Designing a helical minibinder for a SPOR domain-containing protein

The chemical problem on this SPOR domain-containing protein from Flavobacteriaceae is that greasy side chains lie among charged and polar ones. A binder has to bury the former without depriving the latter of partners.

Target sequence: MKILFFILCISWSLTAKAQNTSVNIQKLDSLLLLKKNMIKNHDIKSFYTIQLFSGNRKNAENAKTEYDSKDYKYPVTIEYETPNYKVWIGQFRTKLYADKAFNEIKKDYPNALILRPG

Starting binder, 64 residues with two helices: SDELQIAQDQIAPEMMKGFSRGLTEAREAIENPNSSQKEIEAILAKTAEAGKALEDFLDFIDAQ

Predicted complex (target, then binder):
């Protein structure tokens, strides 16, 4: 009698704990799906950048070196997007910030392009 | 309009950061053996509110 009661109490406790964990995970998973769908449907995490150059690797490296010599505050990277190497400066949350940055550099880079990488 | 563009570009990313922090907190609380069920439920509820607020904001912007 006492052994059976003890076994039943343990089984009850294990079932309740497993049920709570499953519900918690289901709720978290639904919120993660909501985030994924919002990003997909509304493009919330995009940024603007300014492309100074697109071409072969040697010329992209030269363009980066030239930019570095001008002491602008915007970080520069070389990005490979087949078949070209691209020189990008900055990461701007808004087009307005990108426009302000372009206005700073346009004397040196009148043909730069403001982009929103996918 | 410029006002709607600024709202989307400035406000929505900050709301998404808040929602994402809530998701991280919820996951960590679920994985922590010392967390109570009440603690986990509170974090999940707060996070759901942040997610709904962001969804409502984005739907409003898109309807303009």
């Amino acid at each position: 009698m006492k052994i059976l009661f003890f076994i039943l109490c343990i089984s009850w406790s294990l079932t309740a704990k497993a049920q709570n964990t499953s519900v918690n995970i289901q709720k978290l998973d639904s919120l993660l799906l909501l985030k994924k769908n919002m990003i997909k449907n509304h493009d919330i995490k995009s940024f603007y950048t300014i492309q100074l150059f697109s071409g072969n690797r040697k010329n992209a490296e030269n363009a980066k070196t030239e930019y570095d010599s001008k002491d602008y505050k915007y970080p520069v990277t070389i990005e490979y997007e087949t078949p070209n190497y691209k020189v990008w400066i900055g990461q701007f949350r808004t087009k307005l910030y990108a426009d302000k940055a372009f206005n700073e550099i346009k004397k040196d880079y009148p043909n730069a392009l403001i982009l929103r990488p996918g | 309009s410029d006002e709607l563009q600024i709202a989307q570009d400035q406000i929505a990313p900050e709301m998404m950061k808040g929602f994402s922090r809530g998701l991280t907190e919820a996951r960590e609380a679920i994985e922590n053996p010392n967390s109570s069920q009440k603690e986990i439920e509170a974090i999940l509820a707060k996070t759901a509110e942040a997610g709904k607020a962001l969804e409502d904001f984005l739907d409003f912007i898109d309807a303009q």

Every effect described here rests on how a predictive model rates the interface, so structures and outcomes alike are computed rather than measured. Mutations are always in the binder, and each variant is compared with the parent sequence, meaning the best design up to that point.

1. F19H and A48G alter a helix 1 phenylalanine lying against target L31, L34, K35 and M38, and a helix 2 alanine on target L31. The pair is predicted to be strongly deleterious. No reliable binding pose emerges, so one can only infer that a more polar ring, a helix-loosening glycine or both undermine the packing.

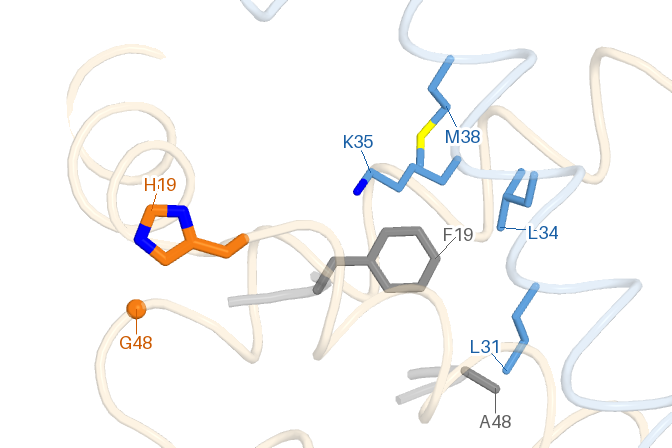
F19H and A48G laid onto the parent pose, with old side chains gray, new ones orange and target L31, L34, K35 and M38 blue. Dashes in these pictures mark polar contacts in a single prediction; the text counts only contacts that most of the models share.

2. I40F and T47L enlarge helix 2 residues that rest on target N24 and L31, respectively. The result is computed to be unfavorable. F40 still meets N24, but L47 only grazes L31, and binder F19 and A48 lose that leucine, possibly through crowding.

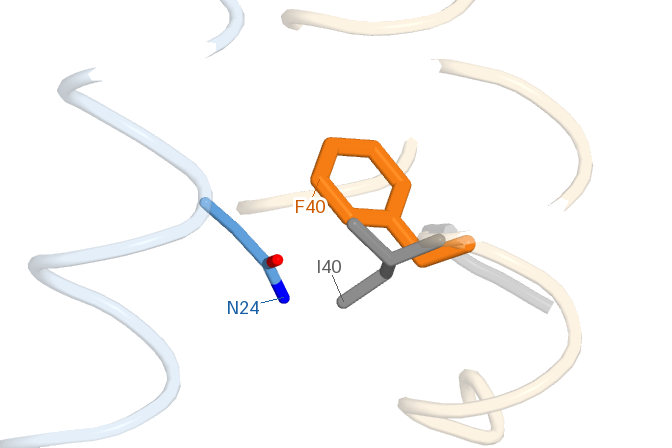
I40F beside target N24, with the old binder laid onto the new pose.

3. Q10R, E14N and L23F lie in helix 1, where Q10 brushes target R93, E14 has no stable partner and L23 covers target L31, L32 and K35. Together they are predicted to be deleterious. R10 and N14 make no lasting contact, while F23 trades L31 and K35 for target L28, suggesting that a ring fits poorly here.

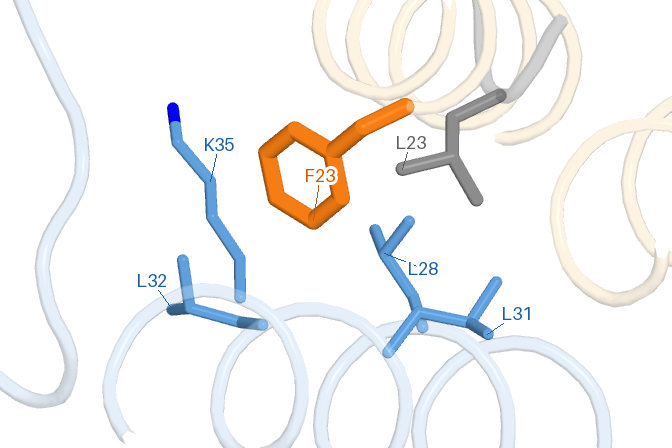
L23F among target L28, L31, L32 and K35.

4. I6M, I11T and P13Y replace two helix 1 isoleucines without steady contacts and a proline that skims target I44. This variant is predicted to be beneficial and becomes the parent sequence. M6 settles against target Y74, F92 and Y97, Y13 lies on target F47 and Q91, and T11 stays unengaged. Binder D2 also gains a hydrogen bond to target Y97, and binder E3 a salt bridge to target K73. Covering the aromatic patch probably helps, as may removing a helical proline, but the contributions cannot be separated.

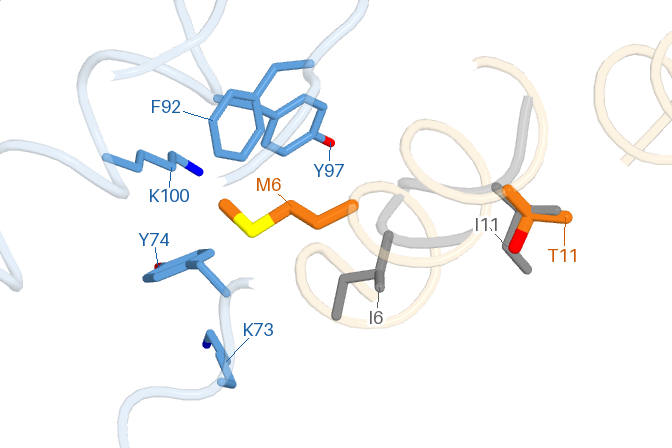
I6M and I11T with target K73, Y74, F92, Y97 and K100, the old binder laid onto the new pose.

5. Y13V, T47L and L54S change the tyrosine on target F47 and Q91, the threonine on target L31 and a helix 2 leucine on target M38. The combination is computed to be strongly unfavorable. All three keep their partners, so the contacts explain little, although valine and serine presumably bury less surface.

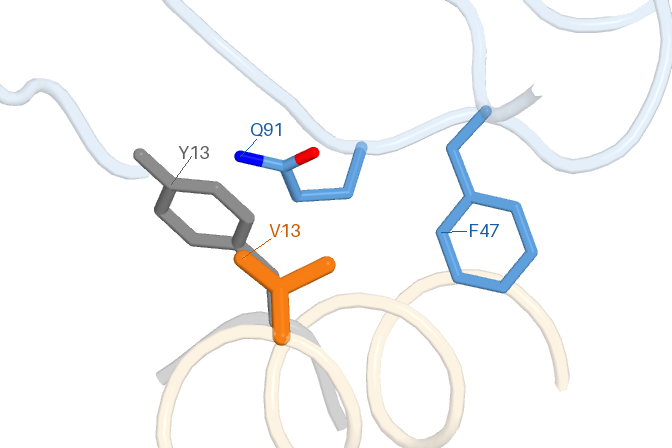
Y13V beside target F47 and Q91.

6. Q5N shortens a helix 1 glutamine on target Y97, and A48V enlarges the alanine on target L31. The net effect is predicted to be neutral, and neither is kept. Both contacts persist, and N5 gains a hydrogen bond to Y97 as binder D2 loses its own, perhaps an even exchange.

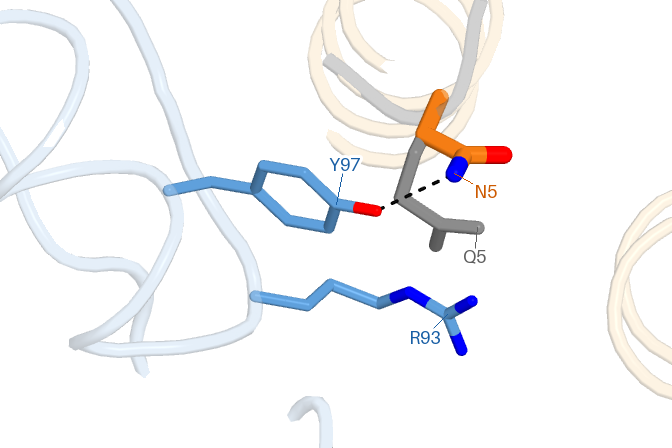
Q5N near target R93 and Y97.

7. E3D and I30K sit at opposite ends of helix 1, where E3 pairs with target K73 and I30 touches target N24 and L28. Computed to be favorable, both enter the parent sequence. D3 retains the salt bridge and K30 retains L28, while binder M16 reaches target I39 and binder Q37 hydrogen bonds to target T21. The gain may come from these indirect adjustments.

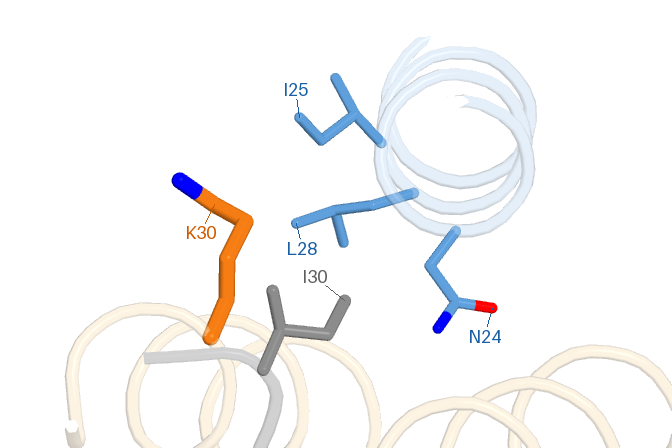
I30K with target N24, I25 and L28.

8. D2I removes an aspartate that hydrogen bonds to target Y97 and pairs with target K100, while G51V replaces a helix 2 glycine just reaching target L34 and M38. The variant is predicted to be strongly deleterious. I2 keeps the packing but neither polar bond. V51 meets M38 and may act as a wedge, since binder F19, S20 and A48 all lose interactions.

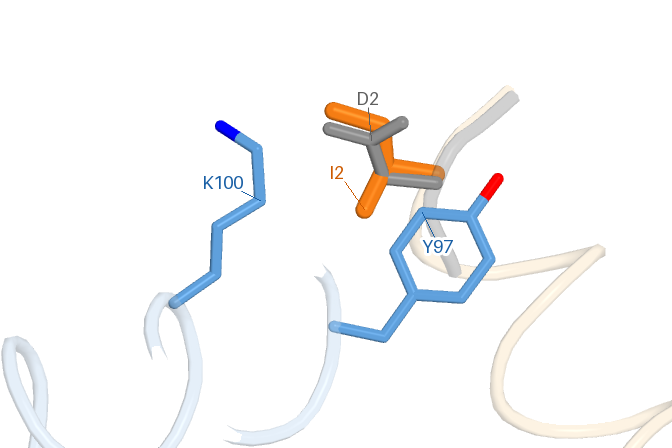
D2I beside target Y97 and K100.

9. A12G and L54R affect a helix 1 alanine grazing target F47 and the leucine on target M38. They are computed to be strongly unfavorable. R54 keeps M38 and forms a salt bridge to target D43, but G12 has no steady partner, the binder shifts, and its D2 comes off target Y97 and K100. The new ion pair apparently cannot compensate.

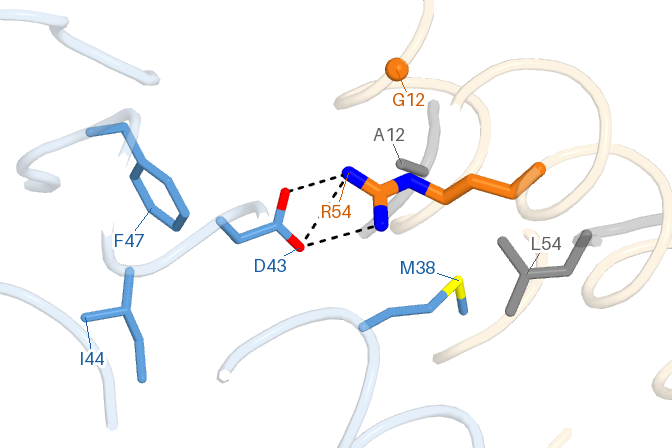
L54R and A12G with target M38, D43, I44 and F47.

10. D2Q, F19Y and A48W change the aspartate on target Y97 and K100, the ring amid target L31, L34, K35 and M38, and the alanine on L31. This set is predicted to be strongly deleterious. Y19 hydrogen bonds to the L31 backbone but leaves L34, W48 stays on L31, and Q2 loses both polar bonds. Lost charge and added bulk are both plausible causes.

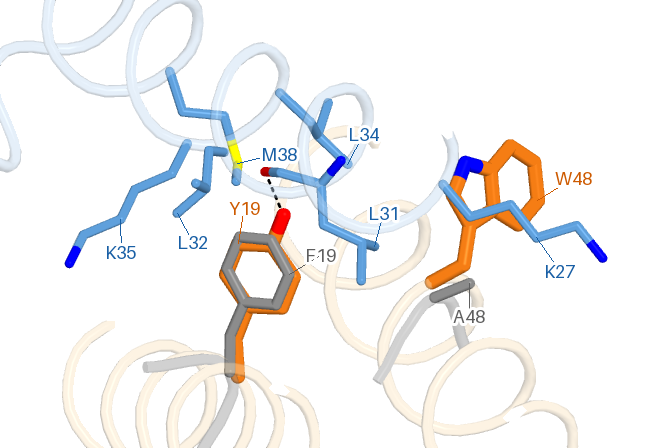
F19Y and A48W around target K27, L31, L34, K35 and M38.

11. M6W, D9N and D59A replace the methionine on target Y74, F92, Y97 and K100, a helix 1 aspartate touching target F92 and paired with target R93, and a helix 2 aspartate bonded to target H42. The outcome is computed to be strongly unfavorable. W6 moves to target F47 and R93, N9 moves to target K45, and A59 disengages. Helix 1 seems to have slipped from its seat.

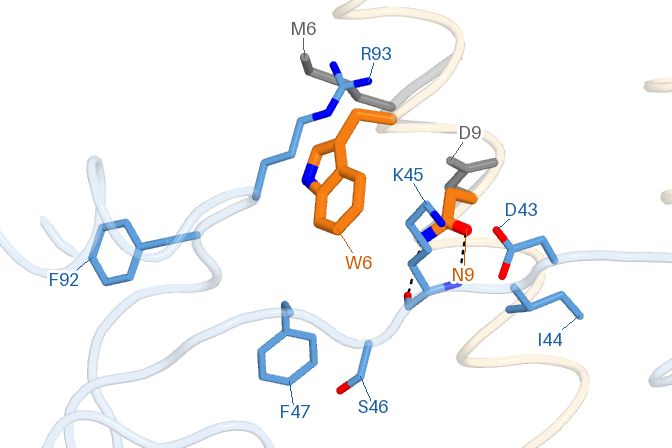
M6W and D9N with target K45, F47, F92 and R93, the old binder laid onto the new pose.

12. Q5V and A26I put branched hydrophobic residues into helix 1, where Q5 rests on target Y97 and A26 scarcely reaches target L28. The pair is predicted to be beneficial and is carried forward. V5 keeps Y97, I26 packs against L28, and binder E55 takes over target L34 from binder F19. Better nonpolar coverage is the likely reason, though neither mutation is tested alone.

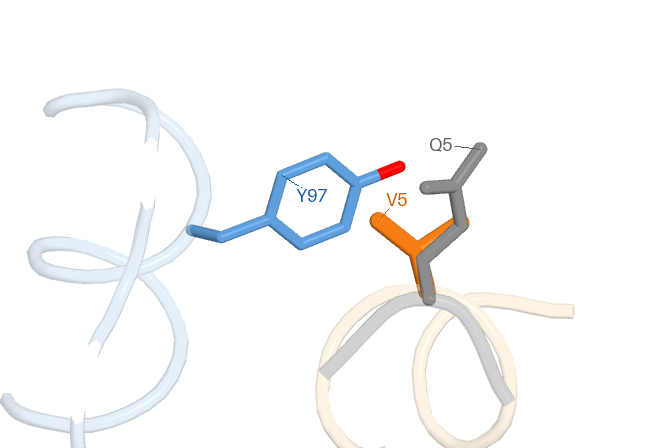
Q5V beside target Y97.

13. D9N neutralizes the aspartate on target F92 and R93, and M16F replaces a helix 1 methionine among target K35, I39 and I44. This is computed to be unfavorable. F16 keeps those neighbors and adds target K45, while N9 hydrogen bonds to R93 but gives up the salt bridge and F92. Those losses may outweigh the extra packing.

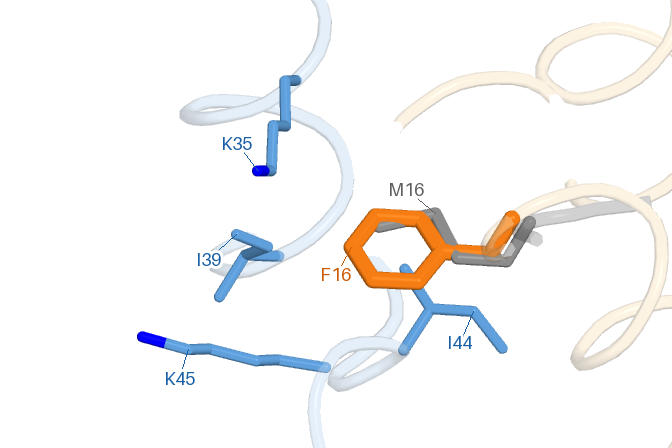
M16F among target K35, I39, I44 and K45.

14. D3F and L23Y put rings in place of the aspartate paired with target K73 and the leucine on target L31, L32 and K35. The effect is predicted to be strongly deleterious. F3 touches K73 without a salt bridge. Y23 adds target L28 and backbone hydrogen bonds to L31 and L32, yet binder F19 loses L31, so the ring may disturb its neighbors.

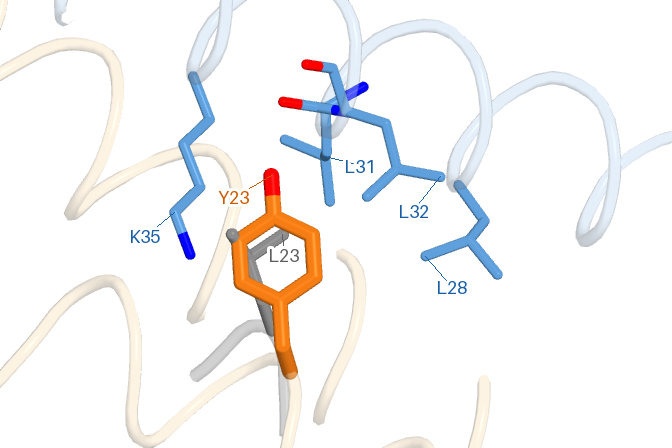
L23Y with target L28, L31, L32 and K35.

15. D2Q, K30A and D62A remove charges from binder residues contacting, in turn, target Y97 and K100, target L28, and target H42 and R93. The trio is computed to be strongly unfavorable. Q2 only leans on K100, A30 loses L28, and A62 hardly reaches H42. Losing the salt bridges to K100 and R93 probably contributes.

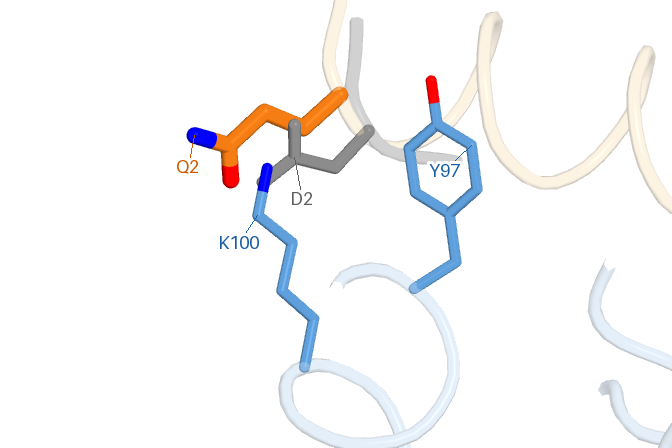
D2Q near target Y97 and K100.

16. M6Y and D9H replace the methionine on the target's aromatic patch and the aspartate on target F92 and R93. They are predicted to be deleterious. Y6 holds target Y74 and F92 but not Y97 or K100, and H9 merely rests on R93. Flexible methionine may fit better than a ring, and histidine cannot supply the negative charge.

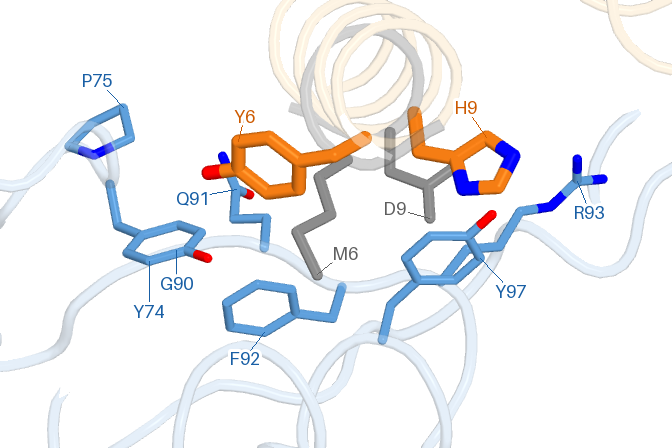
M6Y and D9H with target Y74, P75, Q91, F92, R93 and Y97.

17. D2E, S20E and L23E alter the aspartate on target Y97 and K100, a helix 1 serine hydrogen bonded to target K35, and the leucine on target L31, L32 and K35. The variant is computed to be unfavorable. E2 keeps its salt bridge but not its hydrogen bond, E20 only brushes K35, and E23 pairs with K35 while abandoning both leucines, likely a poor trade.

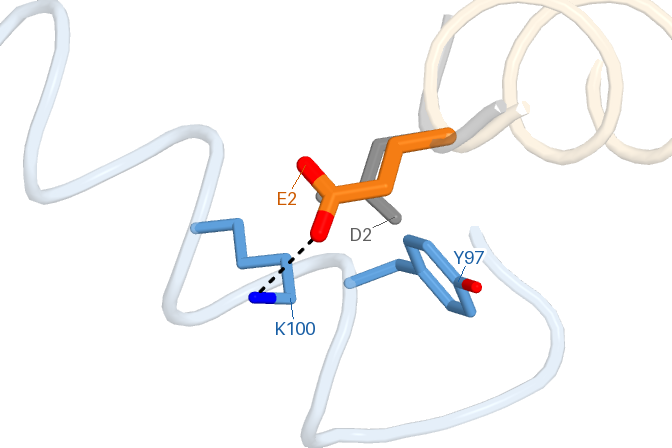
D2E beside target Y97 and K100.

The best design is variant 12, which carries E3D, Q5V, I6M, I11T, P13Y, A26I and I30K. Relative to the start, this set is predicted to be strongly beneficial, and the interface is modelled with confidence.

Final sequence: SDDLVMAQDQTAYEMMKGFSRGLTEIREAKENPNSSQKEIEAILAKTAEAGKALEDFLDFIDAQ

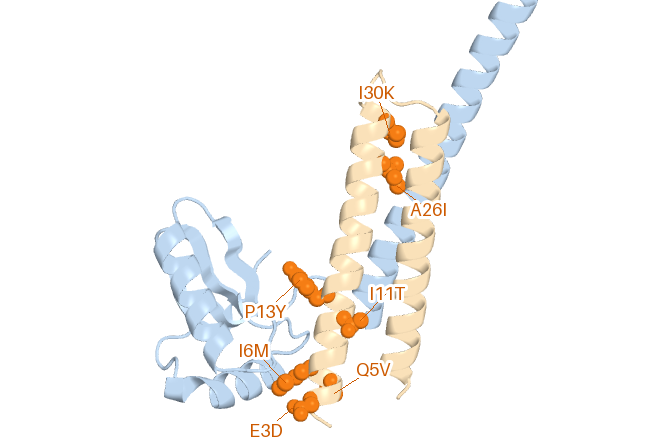
The final complex, with the target pale blue, the binder pale orange and side chains that differ from the start as orange spheres.

The predictions favor a binder that covers two regions. Along the target's helical stretch from L28 to I39, they favor nonpolar binder side chains: M16, F19, L23, I26, L54 and L58. On the patch formed by target F47, Y74, F92 and Y97, they favor a compact V5, a flexible M6 and an aromatic Y13. Around this packing, binder aspartates meet target cations, with D2 on K100, D3 on K73, and D9 and D62 on R93.

The predictions argue against removing those acids, placing rings at binder positions 6 or 23, or making positions 19, 23 or 54 more polar, even where a new hydrogen bond or salt bridge appears. Because every variant combines mutations, each of these single-position preferences remains an inference.